Designing an antibody against a Pseudomonas cold-shock domain protein

The target is a CSD (cold-shock domain) protein from Pseudomonas, possibly one domain of a longer chain.

Target sequence: MSEAKVAKVKMFNTKLKAGFLDYEIDEDDVVLPSEAVGSLDLKNGDEVSFEVIKKGDKHHATNVKLK

The site combines strands, loops and a short helical stretch, mixing hydrophobic side chains with several lysines. The binder is an antibody Fv with a heavy chain (HC) and a light chain (LC), each numbered sequentially.

Starting design: VH: QVQLVQSGAEVKKPGASVKVSCKASGFTFTEYLIHWVRQAPGQRLEWMGWIRPFDGETIYDAKFQGRVTITRDTSASTAYMELSSLRSEDTAVYYCARDNTIEPDNEVWGQGTLVTVSS VL: DIVMTQSPDSLAVSLGERATINCKSSQSLYDENFGSILLAWYQQKPGQPPKLLIYWADKRASGVPDRFSGSGSGTDFTLTISSLQAEDVAVYYCKQDNYKDTFGGGTKVEIK

Predicted complex (target, then binder):
């Protein structure tokens, strides 16, 4: 059984509605893509729960919820 | 394999409109802003605007507000830039580019589209 | 809107010598939500689209030679080519990535 991960939003770009999470995999922070943000009103420092998928060489957050 | 492929060169008369396409492949189109940038011969780069493909939001540089329309078709992974009321000074190479602000090493530019406006 | 002023307009430098290009923004490019400086440097050769050199003011893009470096904060930024090579002949642009993007006017670098 896997549990949702928790991290803070980091380096958020308000025009793209995307950024990173302060959660490191393979020396890279997890990407917080705009699709995962959707209608959420996020900003740097917000704490979220999420799951990780691998897209190419990057890790992306999915199922993102504000905590 | 990640690329942006633009439509071919155009020759237009003053007063006409042009619509340039920019087809994305090799990445998820809705995850990145698409920018349009032009460059007249021997001139500086000029940013025209961006579109956020997942919801279609656009922002334009004030110089082009009212003449430029940026759209997208997510099912075709394609962005479009239409410039109306063309003048000779609109002669330029028009580029599309994938935003790289949050993923800088993933820079992607289209090959450019020459639009020539002459009487 | 943010105005980007780039200097000089052109620069002639001997092979192996240092080239220094300056860029000034009309307001701070530090973005508190992003937590970094939204300033990039691009290289453009004739007939080609621009190529990213430096992002977030001082980070070198992958595959960019060590002789390229970026520095600065707030409103004043510098691109340095520590030892100019023949393939570095190009036009260089700074760009701010705030809400609307803005390019500087460009600096043409030539071999003296």
């Amino acid at each position: 059984m896997s549990e949702a991960k928790v991290a803070k939003v980091k380096m958020f770009n308000t025009k793209l509605k995307a950024g990173f999470l302060d959660y490191e995999i393979d020396e890279d922070d997890v990407v917080l893509p705009s699709e995962a943000v959707g209608s959420l009103d996020l900003k740097n420092g917000d704490e979220v729960s999420f799951e990780v998928i691998k897209k190419g060489d990057k890790h992306h957050a999915t199922n993102v919820k504000l905590k | 394999q990640v690329q942006l492929v633009q439509s071919g060169a155009e020759v237009k008369k003053p007063g006409a409109s042009v619509k340039v396409s920019c087809k994305a492949s090799g990445f998820t189109f809705t995850e990145y802003l698409i920018h349009w940038v032009r460059q007249a011969p021997g001139q500086r780069l000029e940013w025209m605007g961006w579109i956020r493909p997942f919801d279609g939001e656009t922002i334009y540089d004030a110089k082009f507000q009212g003449r430029v329309t940026i759209t997208r078709d997510t099912s075709a992974s394609t962005a479009y830039m239409e410039l109306s009321s063309l003048r000779s000074e609109d002669t330029a190479v028009y580029y599309c580019a994938r935003d790289n602000t949050i993923e800088p090493d993933n820079e992607v530019w289209g090959q450019g589209t020459l639009v020539t406006v002459s009487s | 809107d943010i105005v980007m002023t780039q200097s000089p307009d052109s620069l002639a430098v001997s092979l192996g010598e240092r080239a220094t290009i300056n860029c000034k923004s009309s307001q701070s490019l530090y973005d508190e939500n992003f937590g970094s400086i939204l300033l990039a440097w691009y290289q453009q050769k004739p007939g080609q689209p621009p190529k990213l050199l430096i992002y977030w003011a001082d980070k070198r893009a992958s595959g960019v030679p060590d002789r390229f470096s970026g520095s600065g904060s707030g409103t004043d930024f510098t691109l340095t080519i520590s030892s100019l090579q023949a393939e570095d002949v190009a036009v260089y642009y700074c760009k701010q990535d705030n809400y609307k993007d803005t390019f500087g006017g460009g600096t043409k670098v030539e071999i003296k």

Every structure and outcome here is computed, and nothing is measured in a lab. Each variant is built on and compared with the reference, the best design so far.

What does HC E31Y + E103M do, given that Glu31 forms a salt bridge with target Lys55 and Glu103 grazes target Val31?

Prediction: Computed binding goes down. Tyr31 packs against target Pro33, Glu35, Lys55 and His60, while Met103 finds no steady partner. Losing the salt bridge may outweigh the packing, though neither mutation is isolated.

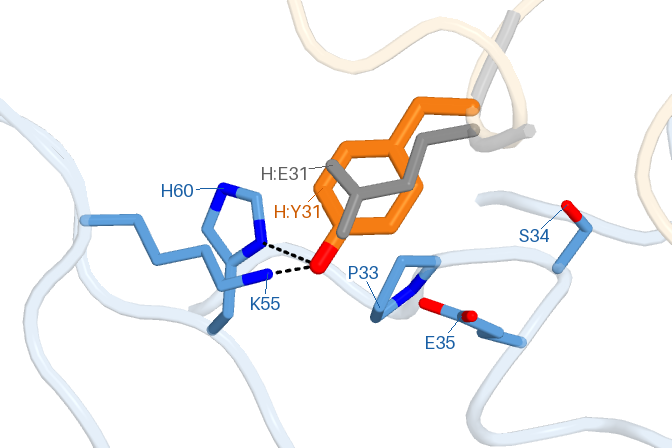
HC E31Y near target Glu35, Lys55 and His60, with the old side chain gray, the new one orange and the target blue. Dashes in these pictures mark polar contacts in a single prediction; the text counts only contacts that most of the models share.

What about HC E103F alone, replacing the glutamate that brushes target Val31?

Prediction: Computed binding goes up, and this becomes the reference. Phe103 rests against target Phe20, Val31 and Lys58, and HC Thr101 gains a hydrogen bond to target Asn13. A ring probably suits this largely hydrophobic patch better than a charge.

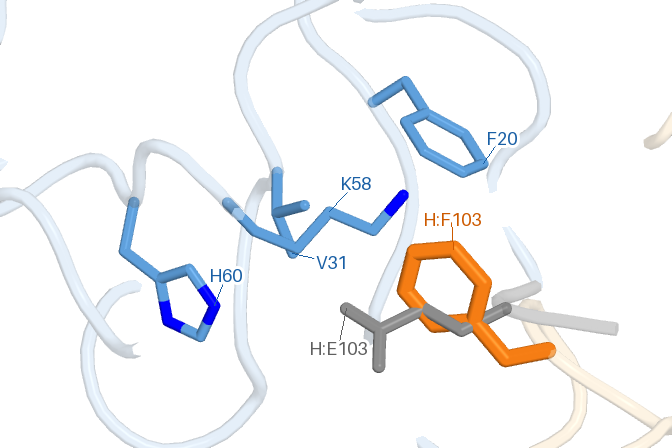
HC E103F with target Phe20, Val31 and Lys58.

LC Asn33 hydrogen-bonds to the backbone of target Asn44. How does LC N33E fare?

Prediction: There is a large drop in computed binding. Glu33 keeps that bond and adds backbone bonds to target Phe12 and Asn44, but HC Thr101 loses target Asn13. The local contacts do not explain the drop.

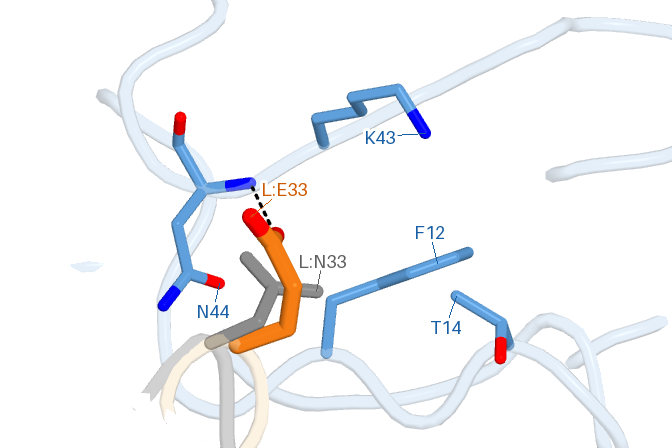
LC N33E with target Phe12, Lys43 and Asn44.

HC Phe54 lies against target Lys17 and Ser34, HC Asp55 has no steady partner, and LC Asn33 bonds to target Asn44. What follows from HC F54L + HC D55E + LC N33Y?

Prediction: Computed binding falls. Leu54 meets target Ser34 and Glu35, Glu55 skims Lys17, and Tyr33 packs on Thr14 and Lys43. HC Thr101 and Phe103 lose target Asn13 and Lys58 respectively, suggesting a less favorable seating.

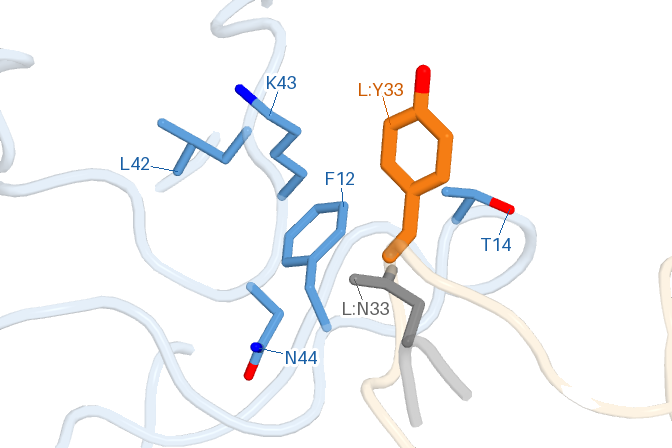
LC N33Y with target Phe12, Thr14, Lys43 and Asn44.

HC Arg52 bonds to the backbone of target Lys15 and packs against Leu16 and Lys17, while LC Tyr99 grazes Lys15. What happens with HC R52Y + LC Y99F?

Prediction: Computed binding goes down sharply. Phe99 packs on target Lys15, but Tyr52 makes no lasting contact. Losing arginine's grip on the backbone is the likely cost.

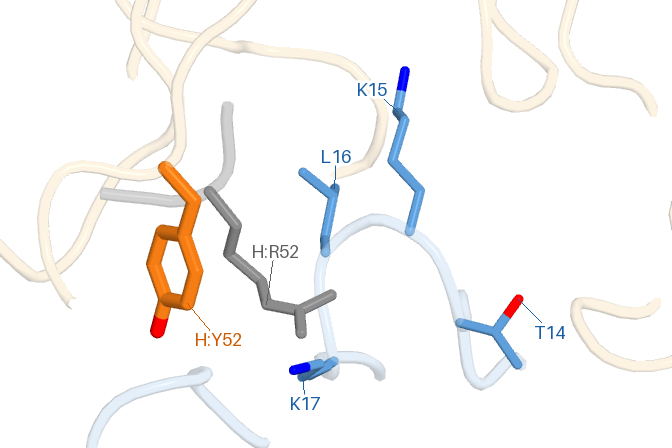
HC R52Y with target Lys15, Leu16 and Lys17.

HC Ile102 sits on target Ala18, Gly19 and Phe20. What is the effect of HC I102Y?

Prediction: Computed binding ends up far lower. Tyr102 adds packing on target Leu16 and a bond to the Gly19 backbone, but HC Phe103 loses target Val31 and Lys58. The larger ring probably displaces its neighbor.

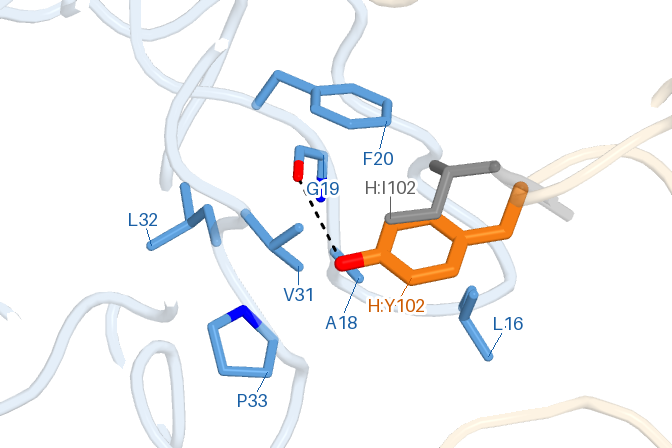
HC I102Y with target Leu16, Ala18, Gly19 and Phe20.

HC Leu33 packs on target Lys15 and Leu16, and HC Thr101 touches Leu16 and bonds to Asn13. How does HC L33Y + T101D do?

Prediction: Computed binding drops steeply, and the antibody cannot be placed with confidence. Extra bulk or a charge beside target Leu16 could be responsible, but no reliable contacts are available to judge.

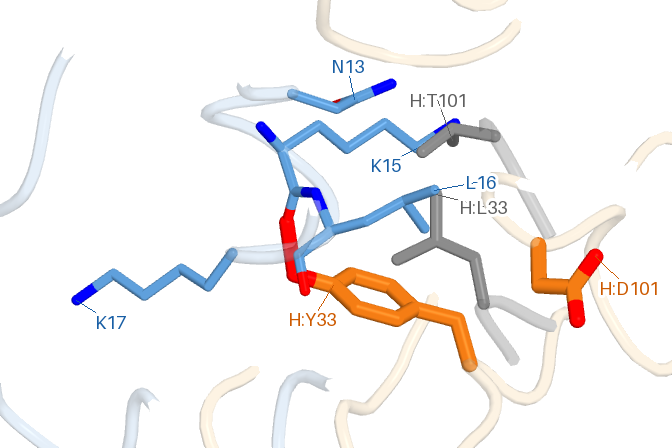
HC T101D + L33Y with target Asn13, Lys15 and Leu16.

HC Glu31 pairs with target Lys55, HC Thr101 bonds to Asn13, and LC Phe34 covers Met11 and Asn13. What about HC E31Q + HC T101I + LC F34Y?

Prediction: The variant lowers computed binding greatly. Gln31 trades the salt bridge for a hydrogen bond to target Glu35, Ile101 loses the Asn13 bond and reaches Lys15, and Tyr34 adds Phe12. The lost polar contacts may matter, but the mutations cannot be separated.

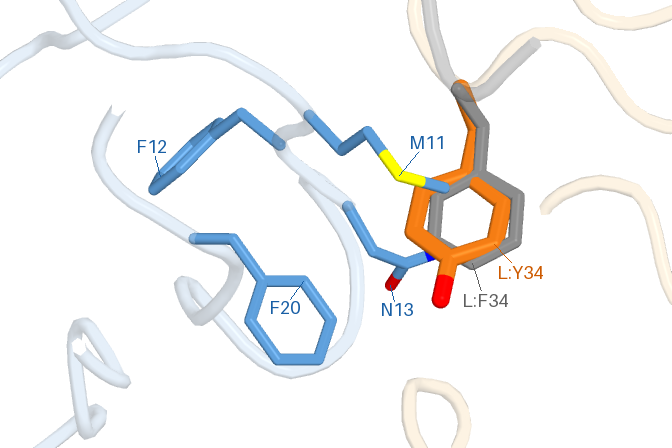
LC F34Y with target Met11, Phe12 and Asn13.

What does HC F103M do where phenylalanine contacts target Phe20, Val31 and Lys58?

Prediction: Down goes computed binding. Met103 keeps only target Phe20, suggesting that the patch needs a ring's breadth as well as hydrophobicity.

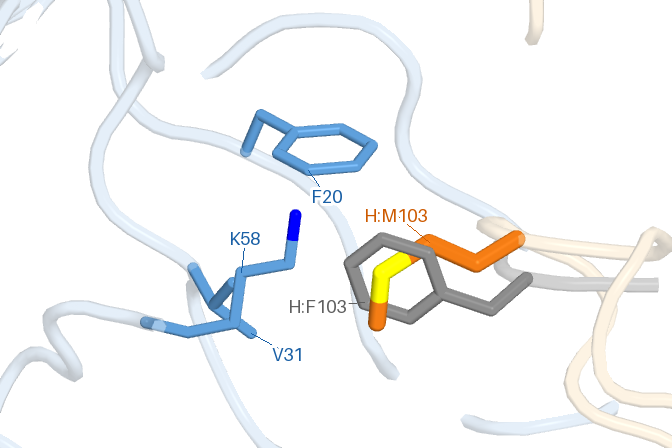
HC F103M with target Phe20, Val31 and Lys58.

HC Thr101 bonds to target Asn13 and packs on Leu16, while HC Asn106 has no steady partner. What comes of HC T101P + N106E?

Prediction: Computed binding rises, and both mutations join the reference. Pro101 packs on target Asn13 and Leu16 without the hydrogen bond, and Glu106 forms a salt bridge with target Lys58. The charge pair, a stiffer loop or both may help.

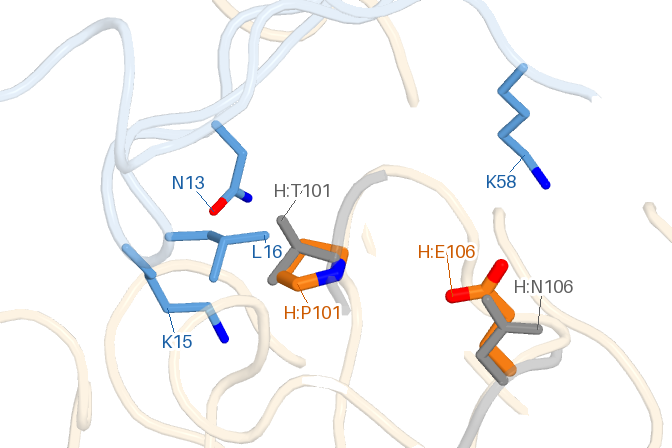
HC T101P + N106E with target Asn13, Leu16 and Lys58.

HC Arg52 grips target Lys15 through Lys17, HC Phe54 now touches Glu35 and Gly38, and HC Asp99 brushes Lys15. How does HC R52G + F54Y + D99G compare?

Prediction: Computed binding declines. Neither glycine holds the target, although Tyr54 hydrogen-bonds to target Glu35 and HC Asp55 pairs with target Lys17. These gains may only partly replace the arginine.

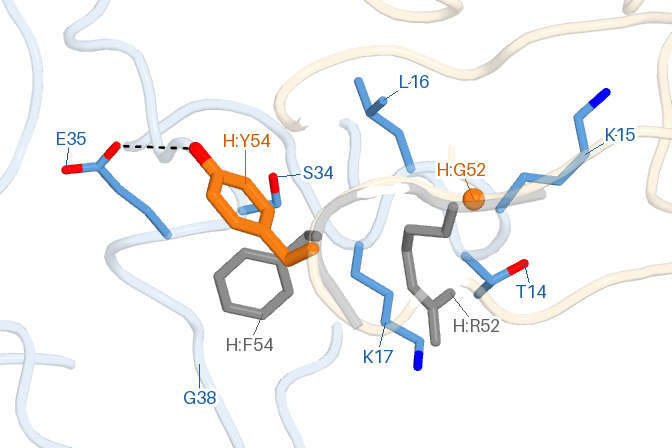
HC F54Y + R52G with target Lys15, Lys17 and Glu35.

HC Asp99 and LC Glu32 lightly touch target Lys15 and Asn44, respectively. What does HC D99E + LC E32Y bring?

Prediction: Computed binding stays about level, so the reference stands. The longer Glu99 forms a salt bridge with target Lys15, and Tyr32 remains peripheral. HC Glu106 loses its bridge to target Lys58, perhaps cancelling the gain.

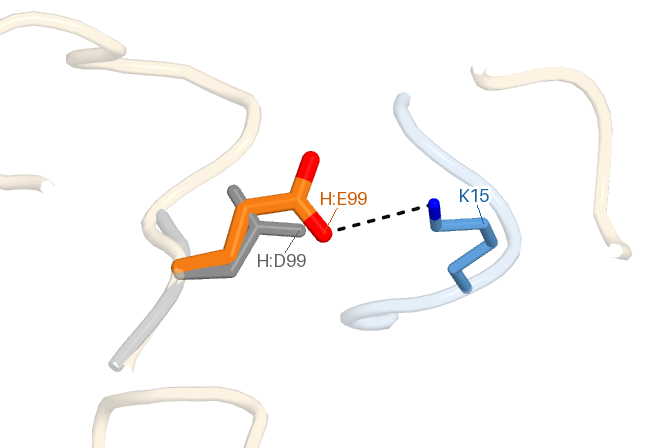
HC D99E with target Lys15.

What if HC F103E replaces the ring lying on target Phe20, Val31 and Lys58?

Prediction: Computed binding goes down. Glu103 only grazes target Lys58, so an opposite charge seems a poor substitute for the packing.

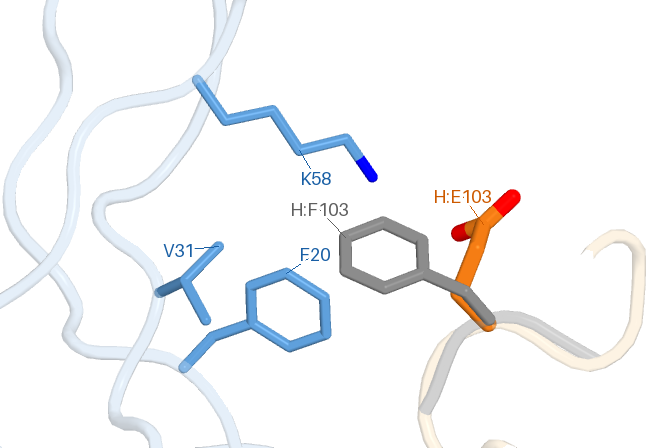
HC F103E with target Phe20, Val31 and Lys58.

LC Asn33 bonds to target Phe12 and Asn44, LC Gly35 has no steady contact, and LC Tyr99 now packs on target Lys15. What results from LC N33E + G35R + Y99L?

Prediction: Computed binding goes up, and the trio enters the reference. Glu33 bonds to target Phe12 and Asn44, Arg35 reaches the Lys10 backbone, and Leu99 skims Lys15. LC Phe34 also gains target Phe20. Since N33E alone lowered computed binding earlier, its companions or the changed HC loop probably matter.

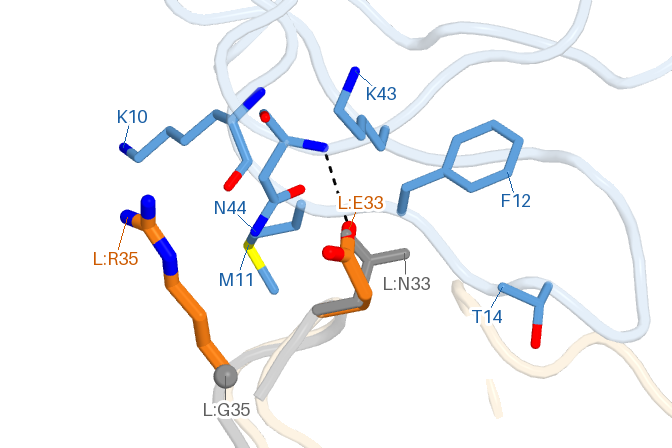
LC N33E + G35R with target Lys10, Phe12 and Asn44.

HC Pro101 rests on target Asn13 and Leu16. Where does HC P101F lead?

Prediction: Computed binding falls a long way. Phe101 also reaches target Lys15, while LC Phe34 loses target Phe20. Like isoleucine earlier, it may be too bulky here.

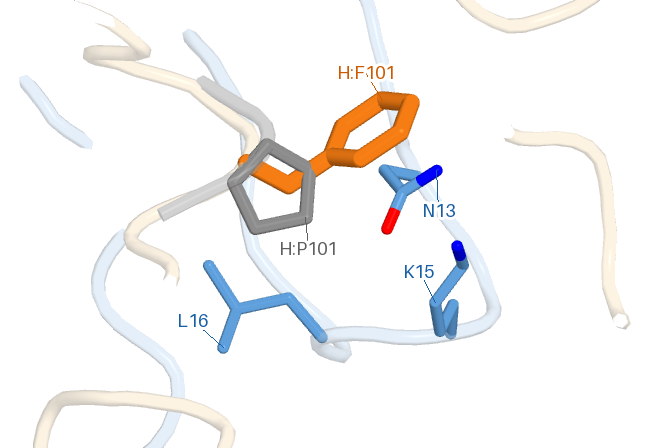
HC P101F with target Asn13, Lys15 and Leu16.

The best design carries HC T101P + E103F + N106E and LC N33E + G35R + Y99L. Its computed binding is far above the start's, with a confidently predicted interface.

Final design: VH: QVQLVQSGAEVKKPGASVKVSCKASGFTFTEYLIHWVRQAPGQRLEWMGWIRPFDGETIYDAKFQGRVTITRDTSASTAYMELSSLRSEDTAVYYCARDNPIFPDEEVWGQGTLVTVSS VL: DIVMTQSPDSLAVSLGERATINCKSSQSLYDEEFRSILLAWYQQKPGQPPKLLIYWADKRASGVPDRFSGSGSGTDFTLTISSLQAEDVAVYYCKQDNLKDTFGGGTKVEIK

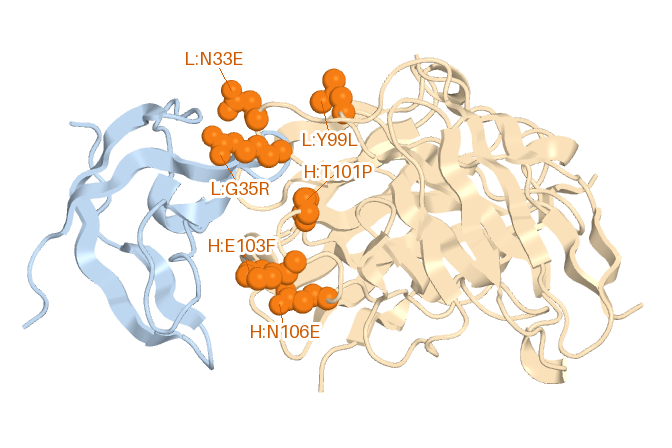
The final complex, with the target pale blue, the binder pale orange and the side chains that differ from the start as orange spheres.

What does this target want from a binder? The predictions favor hydrophobic side chains of fitting size in the third HC loop: compact Pro101 on target Asn13 and Leu16, Ile102 over Ala18 through Phe20, and aromatic Phe103 across Phe20, Val31 and Lys58. Position 103 has the clearest evidence.

They also favor keeping target Lys15 enclosed by HC Leu33, Trp50 and Arg52 and LC Asp97, Asn98 and Asp101. Acidic HC Glu31 and Glu106 pair with target Lys55 and Lys58. LC Glu33 and Arg35 bond to the target's backbone, with Phe34 packing between them, though these two mutations are supported only together with LC Y99L.

The predictions disfavor large rings at HC 101 and 102, methionine or glutamate at HC 103, and, less certainly, replacing HC Arg52 or Glu31. Added contacts often fail to raise computed binding when others are lost nearby.